Replacements in a minibinder against ecotin

Target, ecotin from Enterobacterales: MEKMMNKVILSLVAAMSLSACAQAVDSLEKVAPYPKAKENQIRHVIELEQKENEGNYQVELIVGKEMMVDCNRQWFGAELDKKDLEGWGYDYYIVSDLNGPMSTMMGCLDNTKKPAFVQANMGQAAFIRYNSKLPIVVYAPKDVDVKYRVWSTSDEVKDSTKK

Starting binder, 93 residues: QPRSDQQIFNEFMDEFQQRYLQKLEEYFQQNPDGPDPSQEQMQQWAQEILQQLADKYPAYRRVEFPPDNFRFLVRKERRQRRQRRQRRRRRRQ

The predicted pose of the binder on its target:
Amino acid sequence: MEKMMNKVILSLVAAMSLSACAQAVDSLEKVAPYPKAKENQIRHVIELEQKENEGNYQVELIVGKEMMVDCNRQWFGAELDKKDLEGWGYDYYIVSDLNGPMSTMMGCLDNTKKPAFVQANMGQAAFIRYNSKLPIVVYAPKDVDVKYRVWSTSDEVKDSTKK
Amino acid sequence: QPRSDQQIFNEFMDEFQQRYLQKLEEYFQQNPDGPDPSQEQMQQWAQEILQQLADKYPAYRRVEFPPDNFRFLVRKERRQRRQRRQRRRRRRQ
Repeated sequence: MEKMMNKVILSLVAAMSLSACAQAVDSLEKVAPYPKAKENQIRHVIELEQKENEGNYQVELIVGKEMMVDCNRQWFGAELDKKDLEGWGYDYYIVSDLNGPMSTMMGCLDNTKKPAFVQANMGQAAFIRYNSKLPIVVYAPKDVDVKYRVWSTSDEVKDSTKK
Repeated sequence: QPRSDQQIFNEFMDEFQQRYLQKLEEYFQQNPDGPDPSQEQMQQWAQEILQQLADKYPAYRRVEFPPDNFRFLVRKERRQRRQRRQRRRRRRQ
């Protein structure tokens, strides 16, 4: 009697945890059949506000981790792969091959450490077209955060100089 | 809008690593399926690239890196070479 009650209690706790994850997945699943995150991944979703003339904007993906750092510069190496959701033509992104943190090697004036968001250097692959009609879906390792920044430009176009 | 210190570092490191990958590509073209570059070779390339970028990024002119800091780029170049071989095999089929 008691051992069957304990097994039922453990099963209910596990089921409640799965239900919470299923609700988050079901919300994104209404848009398109994006893959489920793997066991070592988290699926991040960015929804952009609608803007006039969205061609004047870009989104920078910022992947990293809060760490205590000294005066040195730190960064991660990582890959950002753009994938096509087959049959739909929608993009999604995978952060893989996380390496580091790497650091410069400087003598610091003291041993002070402070929190900083140490970023992965993923280059131009991290810059994405601004399109508010679709979510940006990013799969990343569990131990990193995914953030973003919006870049904008003016409509001004200038001539080159002929020489 | 002035660039932040973080943005300048990101630009520097991106350009540094692109030039590093080009060194690795050239190395493996001369040494297909050969061993990884030695630690001395990797340090020499890092110093060379720092000199090339010194005027553009004066804040990092004298930066130093631990000896194995860029070994992860060797794995990246090996992966890219495997992917290129796979694409060539598919085209031949």

The site spanned ecotin strand residues, including Trp75, Glu79 and Asn121, and loop residues, including Arg73 and the stretch from Asp97 to Met105. The binder met it with helix 1, helix 3 and the loop leading into helix 3. Nothing was measured experimentally; all structures and outcomes here are computational predictions.

1. The variant p.Asp68Val/p.Asn69Phe scored above the starting design and became the best design so far. In helix 3, binder Asn69 had rested against target Trp75 and Met102 and hydrogen-bonded to the backbone of target Ser103. Phe69 gave up that bond but kept both nonpolar neighbours, which plausibly suited an aromatic ring. Binder Val68 grazed target Met102, whereas Asp68 had made no lasting contact. Neither replacement was tested alone.

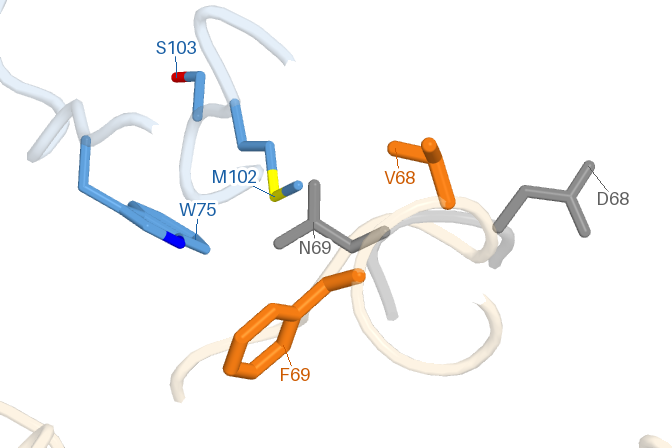
The site of p.Asp68Val/p.Asn69Phe, with old side chains in gray, new ones in orange, and target Trp75, Met102 and Ser103 in blue. In every panel, a dashed line is a polar contact in that particular model; some don't hold up in repeat predictions, and the text doesn't count them.

2. With p.Phe72Met, the binder scored below the best design so far, and Phe72 stayed. Its ring, on helix 3, had covered target Gly77, Ala78 and Met102; methionine lay against target Asp97 and Asn99 instead. The pose shifted, and binder Glu64 lost its backbone hydrogen bond with target Met105. A flexible chain may have seated the helix less well than a broad ring.

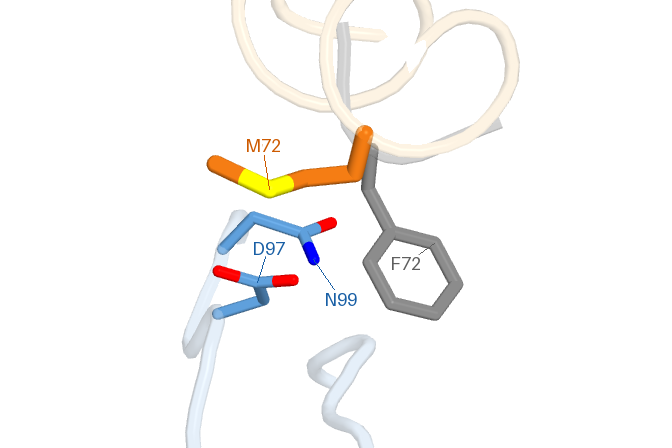
The p.Phe72Met replacement near target Asp97 and Asn99, with the old binder laid onto the new pose.

3. The pair p.Val63Pro/p.Val68Phe scored far below the best design so far and was dropped. Binder Val63, in the loop, had touched target Thr104, and binder Val68 had brushed target Met102. The variant could not be placed reliably on ecotin, so no new contacts explained the result. Proline may have distorted the loop, or phenylalanine may have crowded the interface.

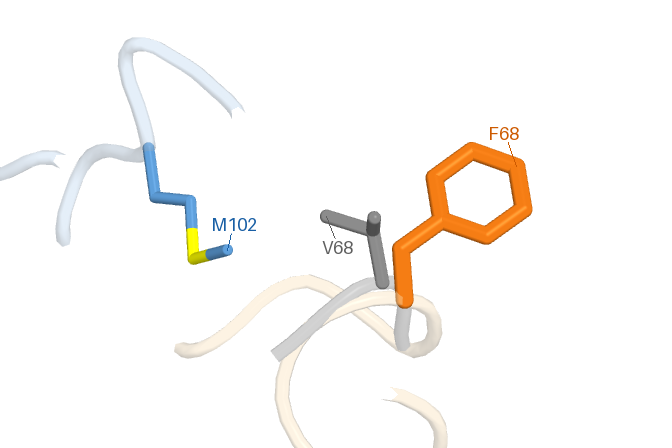
The p.Val68Phe replacement near target Met102, with the variant laid onto the earlier design's pose.

4. Next came p.Phe9Arg/p.Phe69Tyr/p.Phe72Glu, which scored far below the best design so far and was discarded. In a shifted pose, binder residue 9 kept target Trp75 but lost target Arg73, and binder residue 69 kept only target Met102. Binder Glu72 scarcely reached target Asn99, and the former ring's packing was gone. Placing positive charge near ecotin's Arg73 and negative charge near its acidic residues may have been costly, though the effects could not be separated.

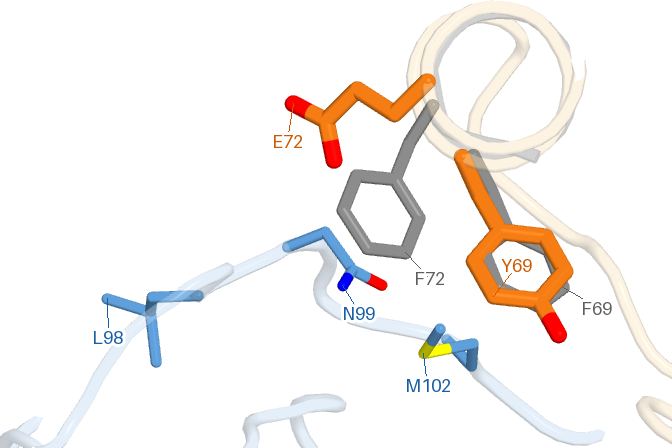
The p.Phe69Tyr/p.Phe72Glu replacements near target Leu98, Asn99 and Met102, with the old binder laid onto the new pose.

5. The replacement p.Phe9Leu scored above the best design so far and was carried forward. Leucine, in helix 1, kept the ring's contacts with target Arg73 and Trp75, but the pose moved. Binder Asn10 gained a hydrogen bond to target Asn121 as binder Gln17 lost one, and binder Tyr60 settled against target Trp75 and Thr104. The backbone of binder Glu64 now paired with target Ser103 rather than Met105. A smaller, still nonpolar side chain may have allowed a better overall fit.

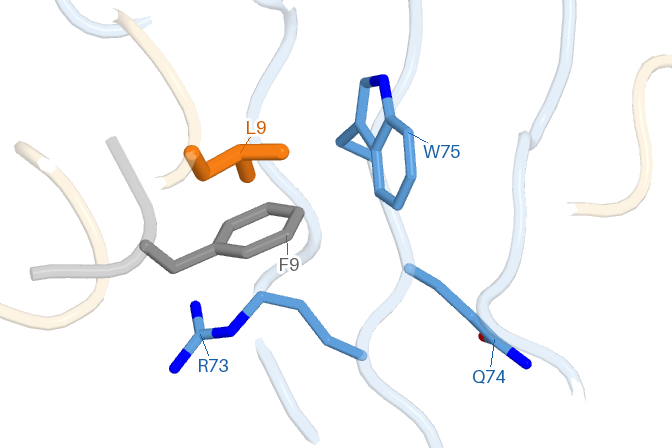
The p.Phe9Leu replacement beside target Arg73, Gln74 and Trp75.

6. The variant p.Glu64Tyr scored about level with the best design so far and was not kept. Both residues at this loop position bonded backbone to backbone with target Ser103 and leaned on target Met105. A main-chain bond needs no particular side chain, which probably explained the tolerance.

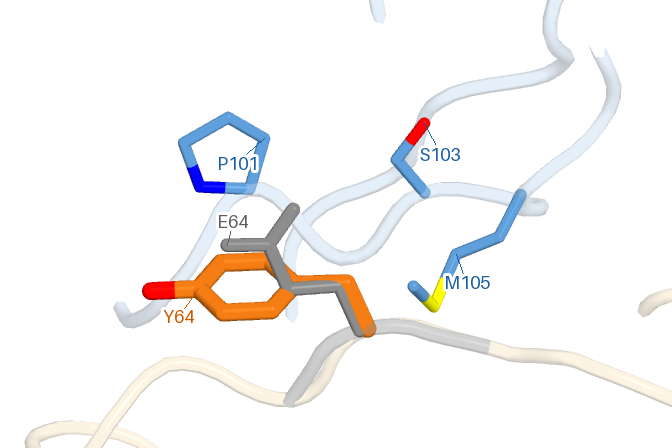
The p.Glu64Tyr replacement beside target Pro101, Ser103 and Met105.

7. After p.Arg75Ile, the score was essentially unchanged, and the best design so far stood. Binder Arg75, in helix 3, had formed a salt bridge with target Asp97, while isoleucine found no stable partner. The bridge apparently added little, as is common when water competes for charged groups.

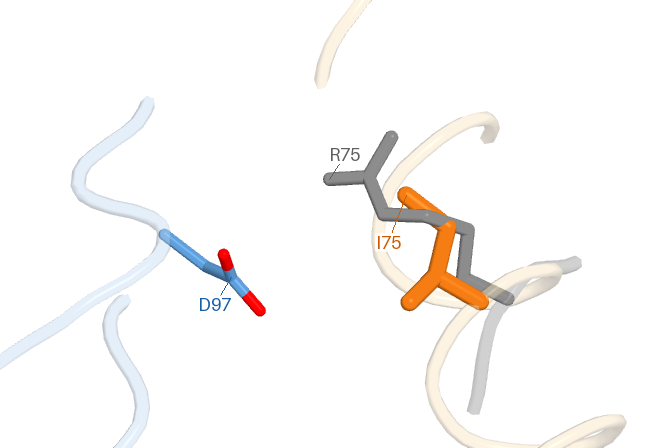
The p.Arg75Ile replacement beside target Asp97.

8. Introducing p.Phe65Met/p.Pro66Met put the variant far below the best design so far, and neither replacement was retained. Binder residue 65 still met target Met102. Binder Pro66, however, had nestled against target Gly100, Pro101 and Met102, and its successor only skimmed Pro101. Losing proline's compact shape and rigidity was a plausible cause, although the loss of the neighbouring aromatic ring could also have mattered.

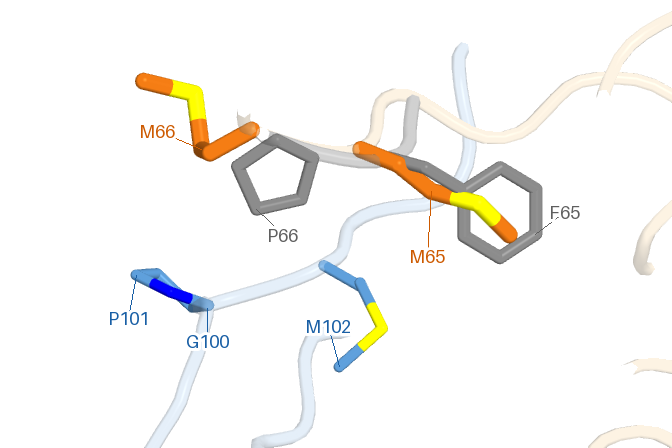
The p.Phe65Met/p.Pro66Met replacements beside target Gly100, Pro101 and Met102.

9. The variant p.Glu64Leu scored on a par with the best design so far and was set aside. Leucine preserved the backbone bond with target Ser103 and the contact with target Met105. Making this loop side chain nonpolar brought no evident predicted benefit, even beside a methionine.

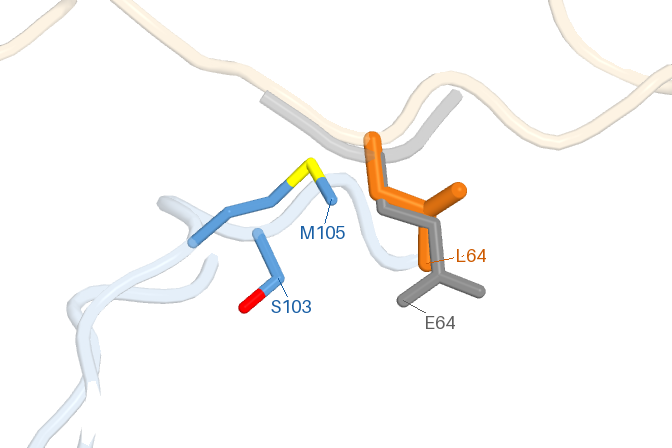
The p.Glu64Leu replacement beside target Ser103 and Met105.

10. With p.Arg62Phe/p.Pro66Phe, the score fell far below that of the best design so far, which remained in place. Binder residue 62 kept its backbone pairing with target Met105. Binder Phe66 reached target Gly100 and Pro101 but lost Met102. This again suggested that the loop depended on proline, though proline was never replaced alone.

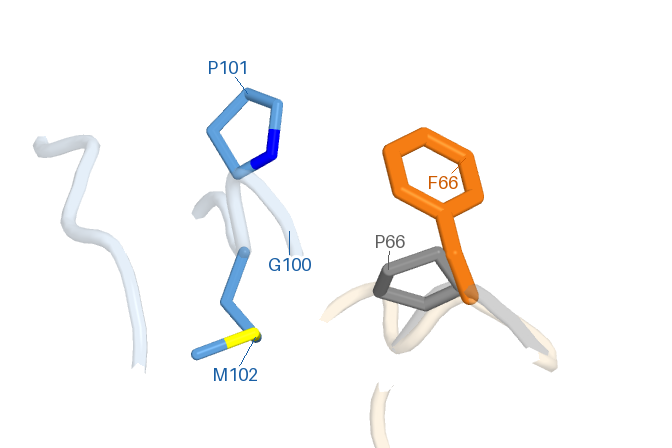
The p.Pro66Phe replacement beside target Gly100, Pro101 and Met102.

11. The combination p.Tyr20Phe/p.Glu64Tyr/p.Val68Asp scored above the best design so far and took its place. Binder residue 20, in helix 1, had no persistent target contact in either form, and binder Tyr64 kept the glutamate's contacts. Restoring binder Asp68 preserved contact with target Asn99 and added a hydrogen bond to the backbone of target Gly100, which valine's side chain could not make. That bond may have helped, since p.Glu64Tyr alone had been neutral, but its contribution was not isolated.

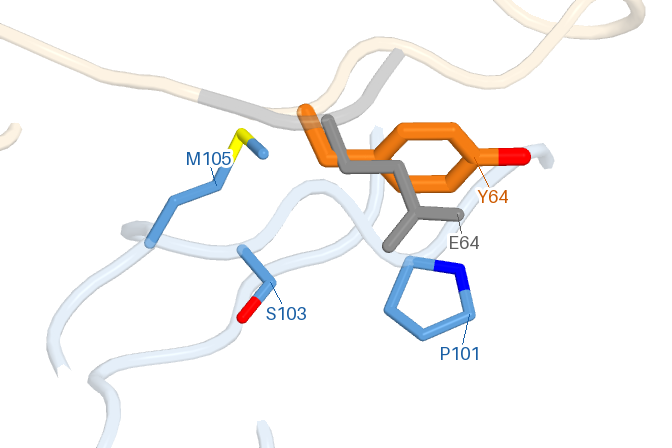
The p.Glu64Tyr replacement with target Pro101, Ser103 and Met105.

12. The pair p.Met13Tyr/p.Asp68Ala roughly tied with the best design so far and was not adopted. In helix 1, binder Tyr13 kept methionine's contacts with target Trp75 and Asn121 and also reached target Met102. Binder Phe12 gained contact with target Trp75, and binder Arg79 formed a salt bridge with target Asp81. Binder Ala68 lost the aspartate's contacts. Gains and losses may have cancelled, or each may have mattered little.

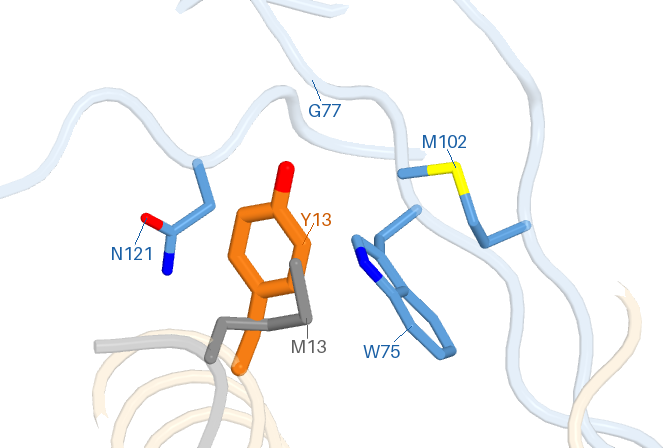
The p.Met13Tyr replacement beside target Trp75, Gly77, Met102 and Asn121.

13. The score held about steady with p.Ser4Thr/p.Ser38Pro/p.Arg62Tyr, so these replacements were left behind. Binder loop residues 4 and 38 made no sustained contact with ecotin before or after. Binder Tyr62, like arginine, lay against target Met105 and paired with its backbone, suggesting another position that worked mainly through its main chain.

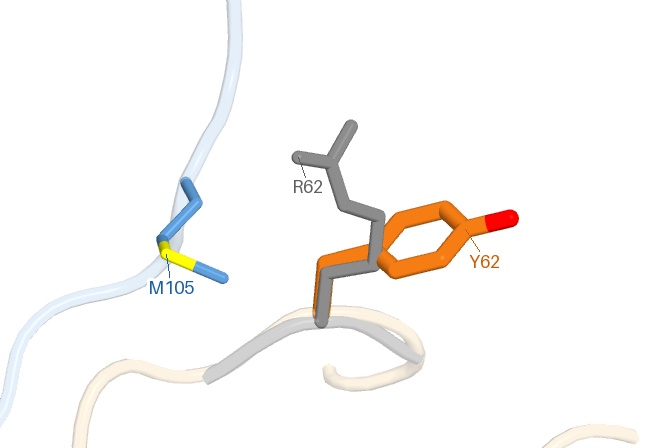
The p.Arg62Tyr replacement beside target Met105.

14. The replacement p.Tyr64Asp scored about the same as the best design so far, and Tyr64 stayed. Even a short, charged side chain preserved the contact with target Met105 and the backbone bond with target Ser103, consistent with the earlier tolerance here.

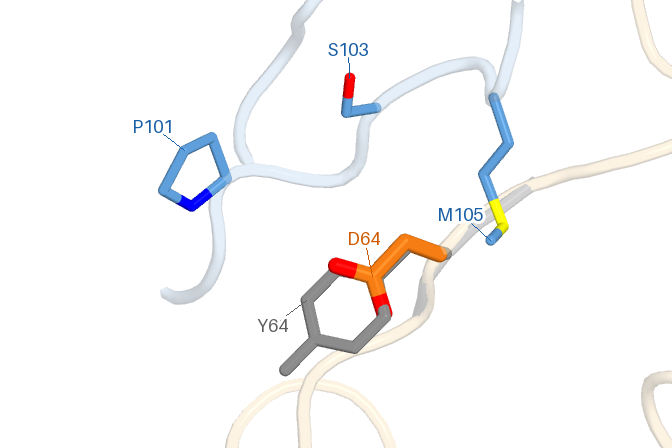
The p.Tyr64Asp replacement beside target Pro101, Ser103 and Met105.

15. The variant p.Gln39Glu/p.Phe72Arg scored below the best design so far and was rejected. Binder residue 39, in helix 2, held no steady contact either way. Binder Phe72 had spread across target Ala78, Glu79, Asp97 and Asn99; arginine kept only the last two and formed no salt bridge despite the nearby acids. Binder Asp68 also lost its bond to target Gly100, and binder Arg79 its bridge to target Glu79. The ring's shape probably mattered more than complementary charge, although an effect from position 39 was not excluded.

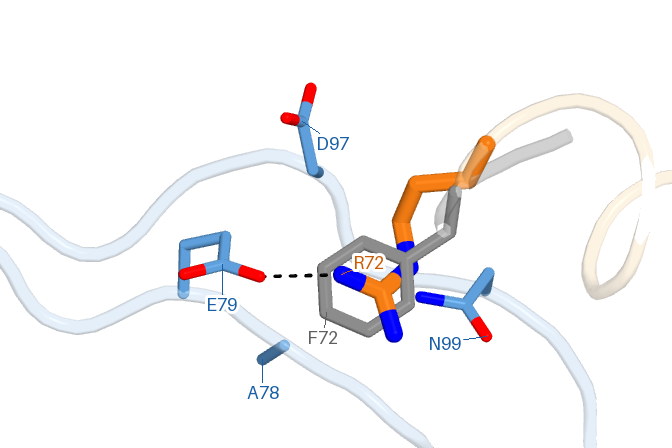
The p.Phe72Arg replacement beside target Ala78, Glu79, Asp97 and Asn99.

The best design overall was variant 11, which differed from the start by p.Phe9Leu/p.Tyr20Phe/p.Glu64Tyr/p.Asn69Phe. It scored far above the starting design, and its interface was predicted with confidence.

Final binder: QPRSDQQILNEFMDEFQQRFLQKLEEYFQQNPDGPDPSQEQMQQWAQEILQQLADKYPAYRRVYFPPDFFRFLVRKERRQRRQRRQRRRRRRQ

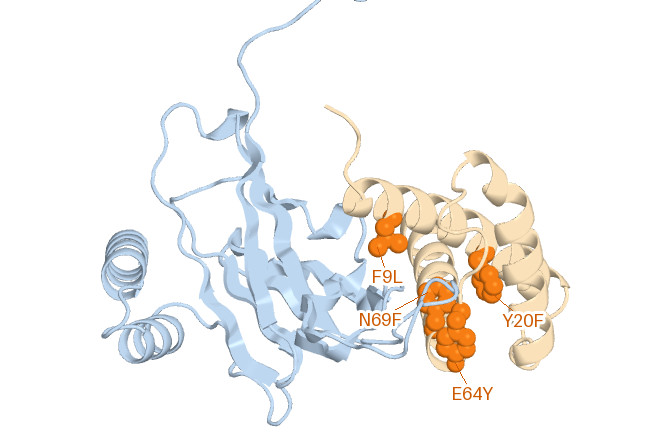
The whole final complex, with ecotin in pale blue, the binder in pale orange, and side chains that differ from the start as orange spheres.

Against this site, the predictions favored nonpolar cover for ecotin's Trp75 and Met102. Binder Leu9, Met13, Tyr60 and Val63 surrounded the tryptophan, while binder Phe65, Pro66 and Phe69 met the methionine. Leucine over phenylalanine at binder position 9 was the only gain traced to a single replacement. Binder positions 62 and 64 paired with the backbone of target Met105 and Ser103 and accepted varied side chains.

In helix 3, the predictions favored keeping phenylalanine at position 72, with weaker support for a hydrogen-bonding aspartate at 68. Binder Lys76 and Arg79 complemented target Glu79, whereas the salt bridge from binder Arg75 appeared dispensable. The changes to avoid were replacing binder Phe72, disturbing the Phe65 and Pro66 pair, combining Pro63 with Phe68, and introducing charges at 9 and 72 alongside Tyr69. Apart from methionine at 72, these cautions rested on variants with several replacements.